Student: The target is phosphinothricin acetyltransferase from a Bacteroidota bacterium, and the chain shown may be only one domain of it.
Target sequence: MSSIQIREAQVSDAGPITNIYNYYIRETILTFDLDEIGISDFEKKIPTIQKSYPFIVATQNNRVIGYAYASQWKTKAAYKHTAETTIYMNPDDRSKGTGLRLYNALLSSMPLYDLVTAIGGITIPNEASIKLHKKLGFHKVAEFKKVGFKFDEWIDVEYWQKHVG
The binder is a 77-residue miniprotein.
Starting binder sequence: MAREFTEEEIEELMEYAEKVLEKFFKKMNIDEEMQERMFERLEELAEKHPEALLNVLGLADPETGKNYYEMVEKRLQ

Predicted structure:
Amino acid sequence: MSSIQIREAQVSDAGPITNIYNYYIRETILTFDLDEIGISDFEKKIPTIQKSYPFIVATQNNRVIGYAYASQWKTKAAYKHTAETTIYMNPDDRSKGTGLRLYNALLSSMPLYDLVTAIGGITIPNEASIKLHKKLGFHKVAEFKKVGFKFDEWIDVEYWQKHVG
Amino acid sequence: MAREFTEEEIEELMEYAEKVLEKFFKKMNIDEEMQERMFERLEELAEKHPEALLNVLGLADPETGKNYYEMVEKRLQ
């Protein structure tokens, strides 16, 4: 079994990344997008994010097994040192600890982008994501009740915070 | 007002930050091209916001970063 490697995302990764994301759109509450997207969305998003934020992938045998990025938290200029973090693992990933390694790599790169604060949103229930955020030193800062609606259910969201700077 | 660093202080911060990044690269198995880009970003950060170099010291190796942060902070006082 080849080792897992972390690298910057490339536009050529848009296909695999879109396939991962569309699985979560179809099968989970982990994203509030309701309709599957085309590859062109990530073809544009990868370089756009990389102007100001990290966008990285974990690979094994040259296959994308997960991706993570930071993005703008809010548009007003005073928020420029705060970023929202996003991570999704390929549902076929069987490697232990890959999500922890990938997210840790994302967070460790954020100071190089002049970022101080990471904010992660977690749709509830999601004990795996809560455990992952706790291991990485996040703490819960907010709960929003009934803010999402998917699969004919109202869904709560928690926000978790870590100072990376 | 942001703390101004001397050229010598920035060189010292850069030396520690590079050591921290090298440990990070080994620990996470970061590919060589990404390593090169992260060093480039470190150089850009040192030019624009050298005080942010302290944050790099804290994340890649929390124990080592805490030690480097405290030592550098004492020198900069």
How does this design sit on the target?

Tutor: Mostly through its first three helices and the loops beside them. In the binder's helix 1, Phe24 rests on target Ala105 and Ser108, and Met28 on target Asn104. In the loop that follows, Asn29, Ile30 and Asp31 run along the target strand around Gln5, Ile6 and Arg7, with backbone hydrogen bonds to Ile6. In helix 2, Met34 covers target Ile6, Arg7, Glu8 and Ile56, Arg37 pairs with target Glu8, Met38 and Leu42 lie on target Leu112, and Arg41 reaches target Gln50 and Tyr113. Further along, Leu45 and His49 meet target Asp114, while Asn55, Val56 and Leu59 touch target Gly165, Leu112, Ser108 and Pro111.

Student: Is any of this measured?

Tutor: No. The structures and the binding effects alike are computed estimates, and only experiments could confirm them.

Student: Take Asp31→Asn in the loop together with Met34→Asn in helix 2. What do the old residues do?

Tutor: Asp31 packs against target Gln5 and Arg7 and shares a backbone hydrogen bond with Ile6. Met34 covers target Ile6, Arg7, Glu8 and Ile56. With both substitutions, predicted binding is much weaker, so the starting design remains the running best. The model settles on no reliable placement, so there are no new contacts to read. One possible reason is that polar Asn34 is a poor replacement for Met beside two isoleucines, but the pair can't be separated here.

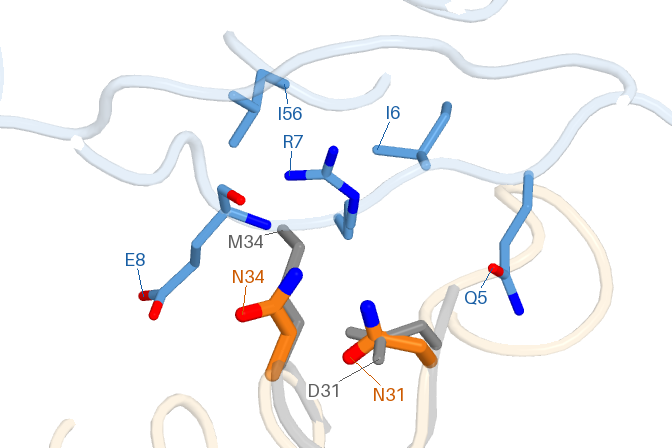
Met34→Asn and Asp31→Asn laid onto the earlier design's pose, with old side chains gray, new ones orange, and target Gln5, Ile6, Arg7, Glu8 and Ile56 blue. Only one of the repeated predictions is pictured each time, with dashes for its possible hydrogen bonds; only those that persist from model to model count as bonds in the text.

Student: Next, Met28→Arg in helix 1 and Asn55→Glu in helix 3. What is at stake?

Tutor: Met28 packs on target Asn104, and Asn55 on target Gly165. The modelled interface deteriorates badly, and the start is kept. Again the binder has no dependable pose. Target Arg101 lies near position 28, so a second positive charge there may be unwelcome, though Glu55 could share the blame.

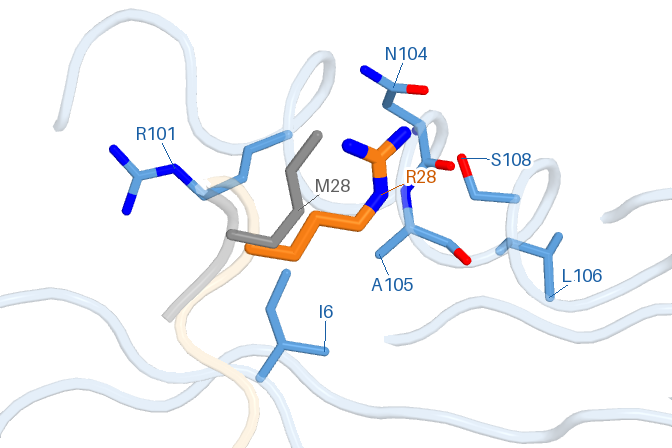
Met28→Arg laid onto the earlier design's pose, near target Ile6, Arg101, Asn104, Ala105, Leu106 and Ser108.

Student: What about Asn29→Phe in the loop, with Asn55→Tyr in helix 3?

Tutor: The side chain of Asn29 hydrogen-bonds to target Ser3 and to the backbone of Ile4, and the residue also packs on Gln5 and shares a backbone hydrogen bond with Ile6. Asn55 touches target Gly165. Predicted binding drops sharply, so this pair isn't carried forward either. Phe29 keeps the backbone bond to Ile6 and now packs on target Arg101, but the bonds to Ser3 and Ile4 are gone. Tyr55 keeps Gly165 and adds Pro111. Phe24 loses Ala105, and Asp31 loses Gln5. A likely factor is that the Phe side chain can't hydrogen-bond as Asn does.

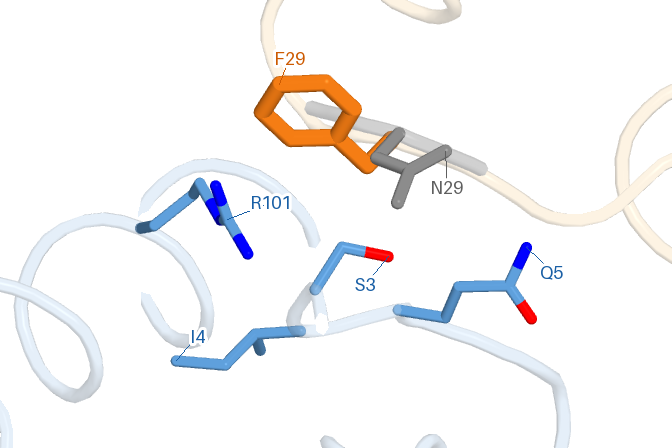
Asn29→Phe in the binder's loop, with target Ser3, Ile4, Gln5 and Arg101.

Student: Now two neighbors in helix 2: Arg37→Asn and Met38→Trp.

Tutor: Arg37 forms a salt bridge with target Glu8, and Met38 packs on target Ser109 and Leu112. This round comes out weaker in predicted binding, though not as drastically as the earlier ones, and the start stays in place. Asn37 hardly reaches Glu8, and being uncharged it can't form the salt bridge. Trp38 holds the same two partners, while Leu59 loses target Pro111. Whether the lost charge or the bulkier Trp matters more can't be told from this pair.

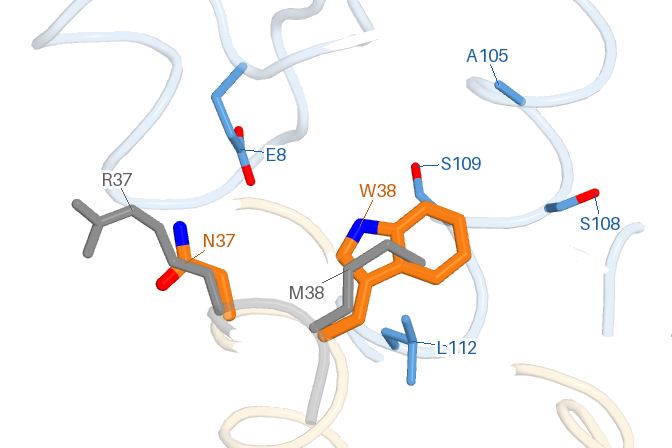
Met38→Trp and Arg37→Asn in helix 2, with target Glu8, Ala105, Ser108, Ser109 and Leu112.

Student: Position 28 comes up again: Met28→Tyr, with Lys23→Ser, both in helix 1.

Tutor: Met28 still packs only on target Asn104, and Lys23 has no steady contact with the target. Here predicted binding is stronger, and this version becomes the running best. Tyr28 packs on target Ile6, Arg101, Asn104 and Ala105. The backbone of Lys27 gains a hydrogen bond to Arg101, and Val56 gains Pro111. Ser23 still touches nothing. A broad, uncharged aromatic ring probably suits this mixed patch, though Ser23 came along with it.

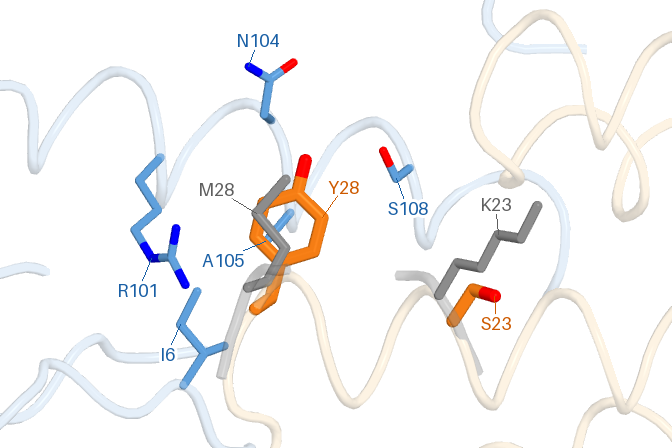
Met28→Tyr and Lys23→Ser in helix 1, with target Ile6, Arg101, Asn104, Ala105 and Ser108.

Student: On that background, what about Arg37→Ser and His49→Asn?

Tutor: Arg37 makes its salt bridge with target Glu8, and His49, in a loop, packs on target Asp114. Predicted binding becomes much weaker, so Arg37 and His49 stay. Yet Ser37 hydrogen-bonds to Glu8 and Asn49 to Asp114, and the backbone bond to Arg101 merely passes from Lys27 to Tyr28. The contacts don't account for so large a loss.

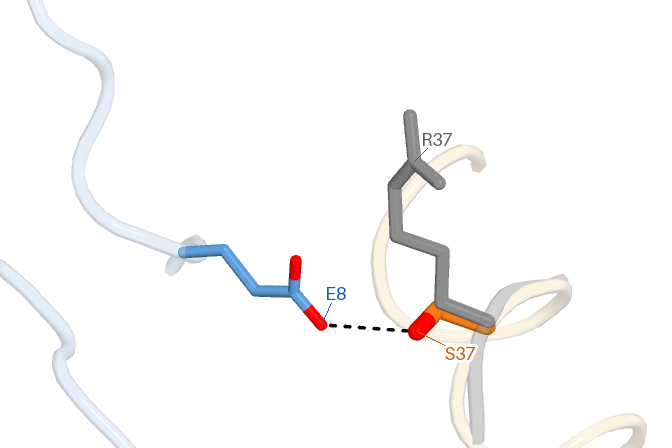
Arg37→Ser in helix 2, facing target Glu8.

Student: Then Met38→Phe and Leu42→Val, both in helix 2?

Tutor: Both old residues pack on target Leu112. The modelled interface collapses, and the running best is unchanged. No trustworthy pose emerges, so the new contacts are unknown. Phe is stiffer than Met and Val is smaller than Leu, so either might fit Leu112 less well.

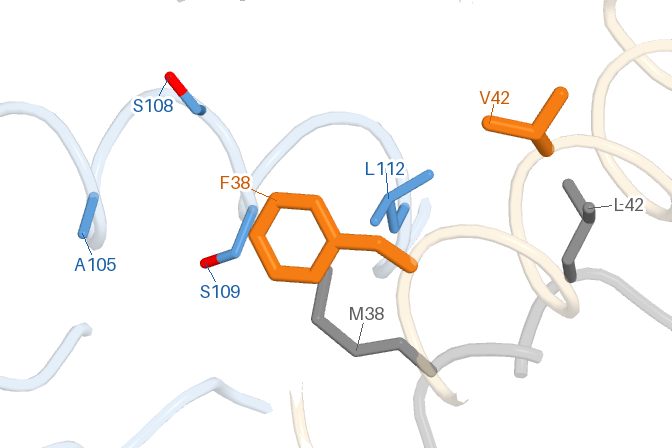
Met38→Phe and Leu42→Val in helix 2, near target Ala105, Ser108, Ser109 and Leu112.

Student: Two loop positions now: Asp31→Ser and Leu59→Met.

Tutor: Asp31 packs on target Gln5 and Arg7 and shares the backbone hydrogen bond with Ile6, while Leu59 packs on target Ser108. The modelled interface improves, and both substitutions are carried forward. Ser31 keeps every contact Asp31 had. Met59 holds Ser108 and adds Pro111, and Leu45 gains Leu112. Met's longer, flexible side chain may explain the added reach, but the two changes aren't separated.

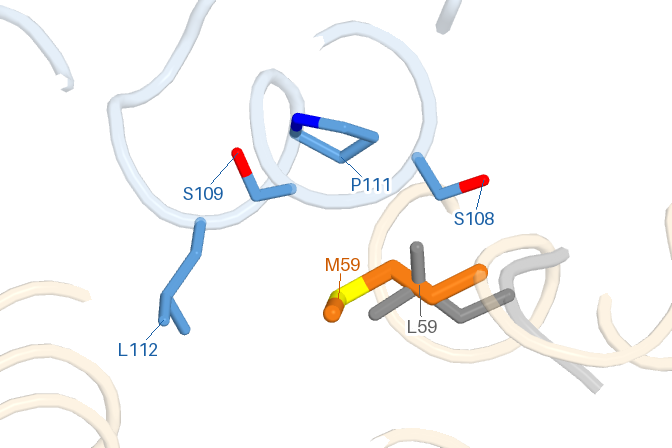
Leu59→Met in the binder's loop, with target Ser108, Ser109, Pro111 and Leu112.

Student: Suppose Met59→Glu is combined with Leu42→Ala.

Tutor: Met59 packs on target Ser108 and Pro111, and Leu42 on target Leu112. Predicted binding is weaker, so the running best keeps Met59 and Leu42. Glu59 only grazes Ser108, and Ala42 only grazes Leu112, although Met38 picks up Ser109. A charged side chain is probably a poor stand-in for Met beside Pro111, but the smaller Ala42 may contribute.

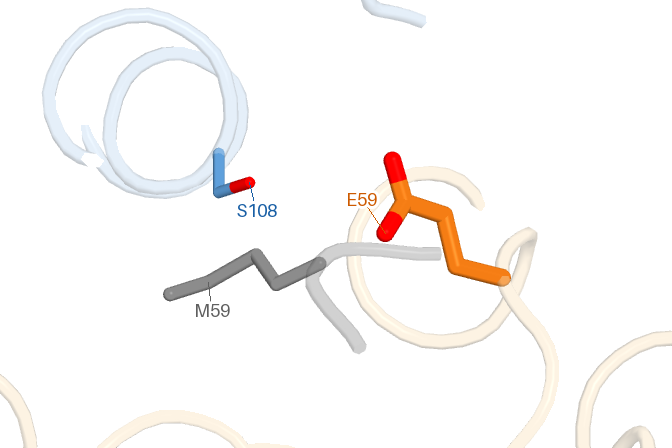
Met59→Glu, with the old binder laid onto the new pose, near target Ser108.

Student: Met34→Asn returns, this time with Ser31→Thr.

Tutor: Met34 still covers target Ile6, Arg7, Glu8 and Ile56. Ser31 packs on Gln5 and Arg7 and has its backbone bond with Ile6. The pair does far worse in the predictions and is dropped. Asn34 keeps Arg7 and Glu8, and its side chain hydrogen-bonds to the backbone of Glu8, but it loses both isoleucines. Thr31 keeps only Gln5. Asn29 loses Gln5 and its backbone bond with Ile6, and Val56 loses Leu112. Polar Asn34 probably can't replace Met's greasy contact with Ile6 and Ile56, although position 31 changes here too.

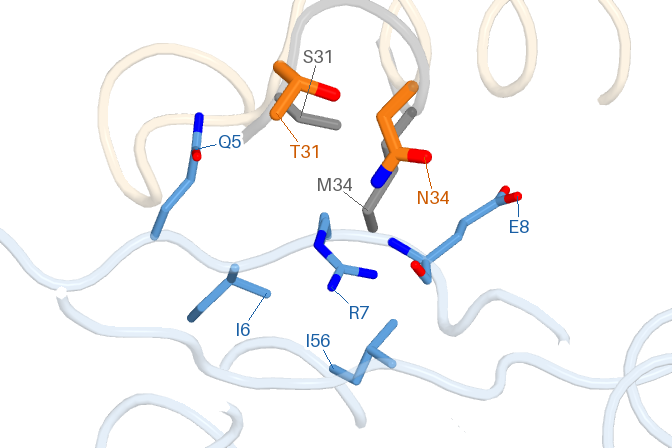
Met34→Asn and Ser31→Thr, with target Gln5, Ile6, Arg7, Glu8 and Ile56.

Student: How about Lys27→Glu in helix 1 and Val56→Pro in helix 3?

Tutor: Lys27 offers a backbone hydrogen bond to target Arg101, and Val56 packs on target Pro111 and Leu112. The result is a large predicted loss, and neither substitution is kept. Glu27 retains the backbone bond. Pro56 makes only faint contact with Ser108, Pro111 and Leu112, Asn55 loses Gly165, and Met59 loses Pro111. Small gains by Met38 on Ser109 and Leu57 on Ser108 don't make up for that. Proline often disturbs helices, which may be the trouble, but Glu27 isn't cleared.

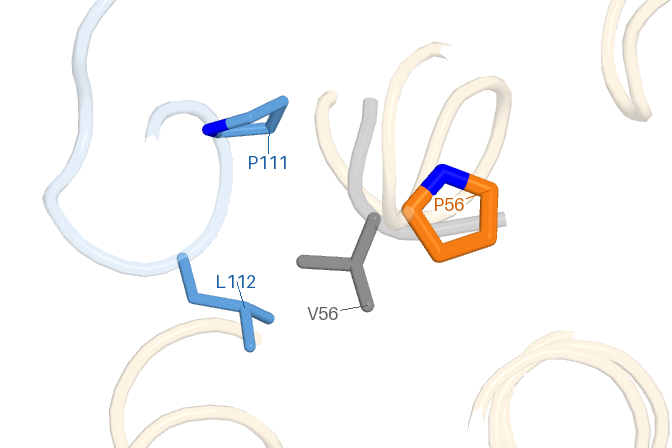
Val56→Pro in helix 3, with target Pro111 and Leu112.

Student: Here are two that seem remote: Val20→Ala in helix 1 and Glu73→Ile in helix 4.

Tutor: Neither old residue has a steady contact with the target. Even so, predicted binding is stronger, and the pair enters the running best. Ala20 and Ile73 touch nothing on the target either, and Met59 actually loses Pro111. The contacts leave this gain unexplained.

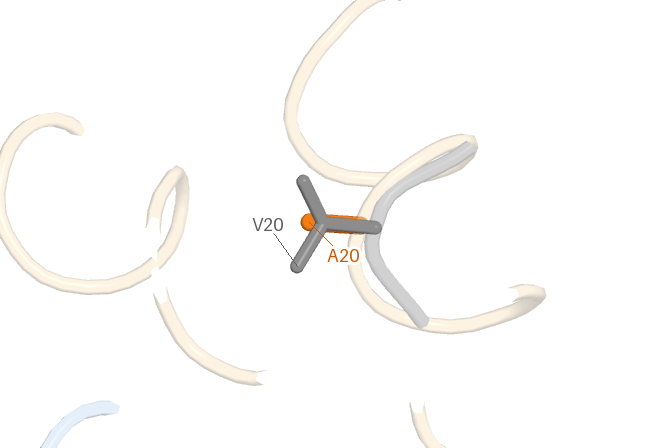
Val20→Ala in helix 1, with no target residue close enough to be drawn.

Student: Arg37→Ser and Leu42→Ala have each appeared with other partners. What happens when they come together?

Tutor: Arg37 now packs on target Glu8 without a listed salt bridge, and Leu42 packs on target Leu112. Predicted binding is essentially unchanged, so the running best stands. Ser37 hydrogen-bonds to Glu8, while Ala42 barely meets Leu112. Asn29 gains a hydrogen bond to Ser3, and Asn55 gains Pro111, which may offset the thinner contact at 42. Seen this way, His49→Asn becomes the stronger suspect in the earlier loss with Ser37, though the background has changed since.

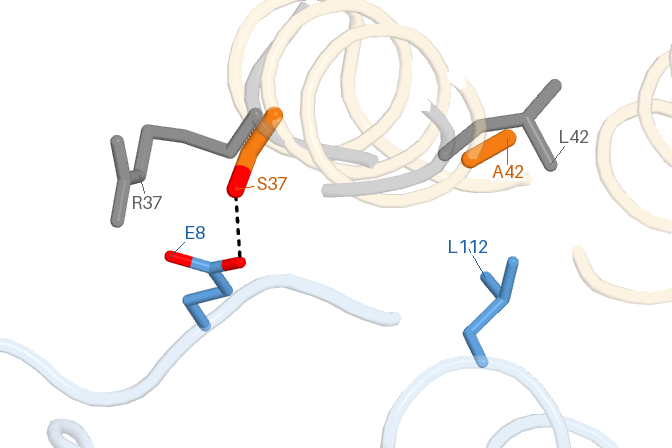
Arg37→Ser and Leu42→Ala in helix 2, with target Glu8 and Leu112.

Student: And the binder's own Glu8→Lys, with Ala52→Gly in helix 3?

Tutor: The binder's Glu8, in helix 1, has no steady target contact, and Ala52 only brushes target Asp114. The prediction is level with the running best, which is retained. Lys8 remains free of the target, Gly52 brushes Pro111 as well as Asp114, and Met59 regains Pro111. Both positions seem peripheral, which fits the flat result.

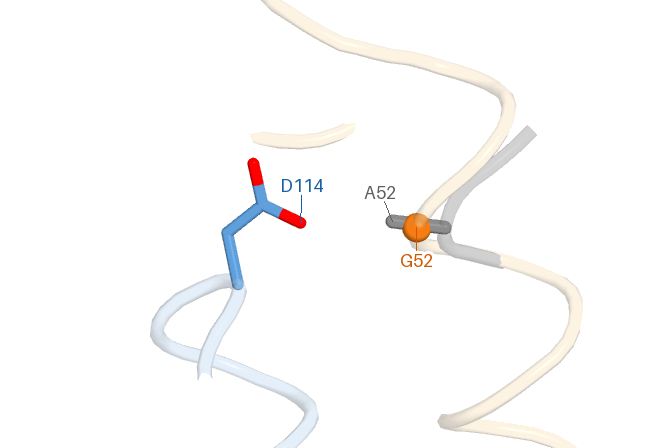
Ala52→Gly in helix 3, near target Asp114.

Student: What of Arg41→Gln and Leu45→Phe in helix 2?

Tutor: Arg41 hydrogen-bonds to the backbone of target Gln50 and to Tyr113, and packs on Leu112 and Tyr113. Leu45 packs on target Leu112 and Asp114. Predicted binding is far weaker, and both old residues remain. Gln41 still packs on Leu112 and Tyr113 and bonds to the backbone of Leu112, but loses its bonds to Gln50 and Tyr113. Phe45 keeps both of Leu45's partners. Elsewhere, Met34 loses Ile6, His49 its bond to Asp114, and Val56 Pro111. Gln is shorter than Arg, which may cost it Gln50, though Phe45 could also be disruptive.

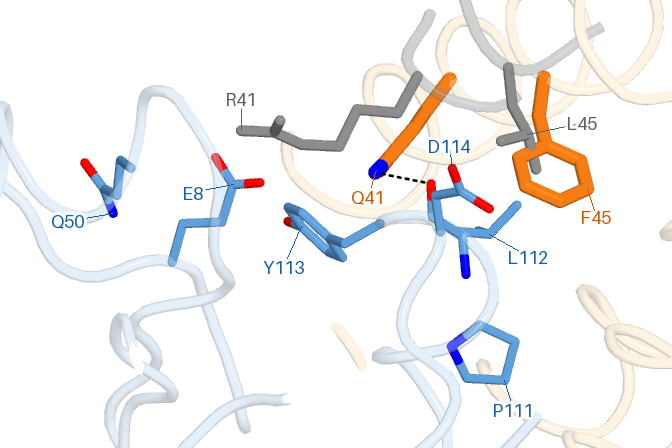
Arg41→Gln and Leu45→Phe in helix 2, with target Glu8, Gln50, Pro111, Leu112, Tyr113 and Asp114.

Student: So which design ends up on top?

Tutor: The one that took in Val20→Ala and Glu73→Ile, on top of Lys23→Ser, Met28→Tyr, Asp31→Ser and Leu59→Met. Its predicted binding is far stronger than the start's, and its modelled pose is confident.
Final binder sequence: MAREFTEEEIEELMEYAEKALESFFKKYNISEEMQERMFERLEELAEKHPEALLNVLGMADPETGKNYYEMVIKRLQ

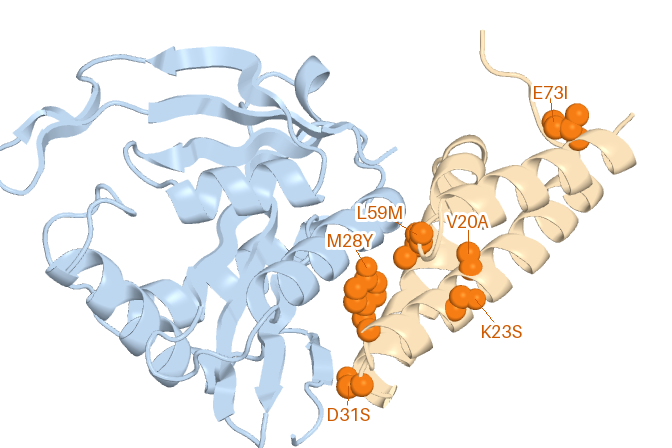
The whole final complex, with the target pale blue, the binder pale orange, and side chains that differ from the start as orange spheres.

Student: What, then, does this target want from a binder?

Tutor: The predictions favor a greasy, flexible side chain at binder position 34, against target Ile6 and Ile56; Asn fares badly there twice, though always with a change at 31. At 28 they favor a broad, neutral aromatic over Arg, near target Arg101. At 29 they favor a small polar residue that can hydrogen-bond to the target's Ser3 and Ile4, rather than Phe.

Student: And the far end of the interface?

Tutor: Around target Leu112, Met38 looks better than Trp or Phe, and Val56 better than Pro, though each alternative was tested alongside another change. Position 42 seems more forgiving, since Ala there is tolerated in one pairing. At 59, a nonpolar side chain is favored over Glu. Arg41 and Leu45 are best kept together, since only their joint replacement was tried, and His49 is worth keeping on similar, uncertain grounds.

Student: Is a charge needed opposite target Glu8?

Tutor: Apparently not: Ser37 can hold its own there. Ser31 likewise serves without Asp's charge. What the predictions warn against is polar or charged side chains on the greasy patches, added positive charge near Arg101, and proline within helix 3. They also show that residues away from the interface can matter, for reasons the contacts don't reveal.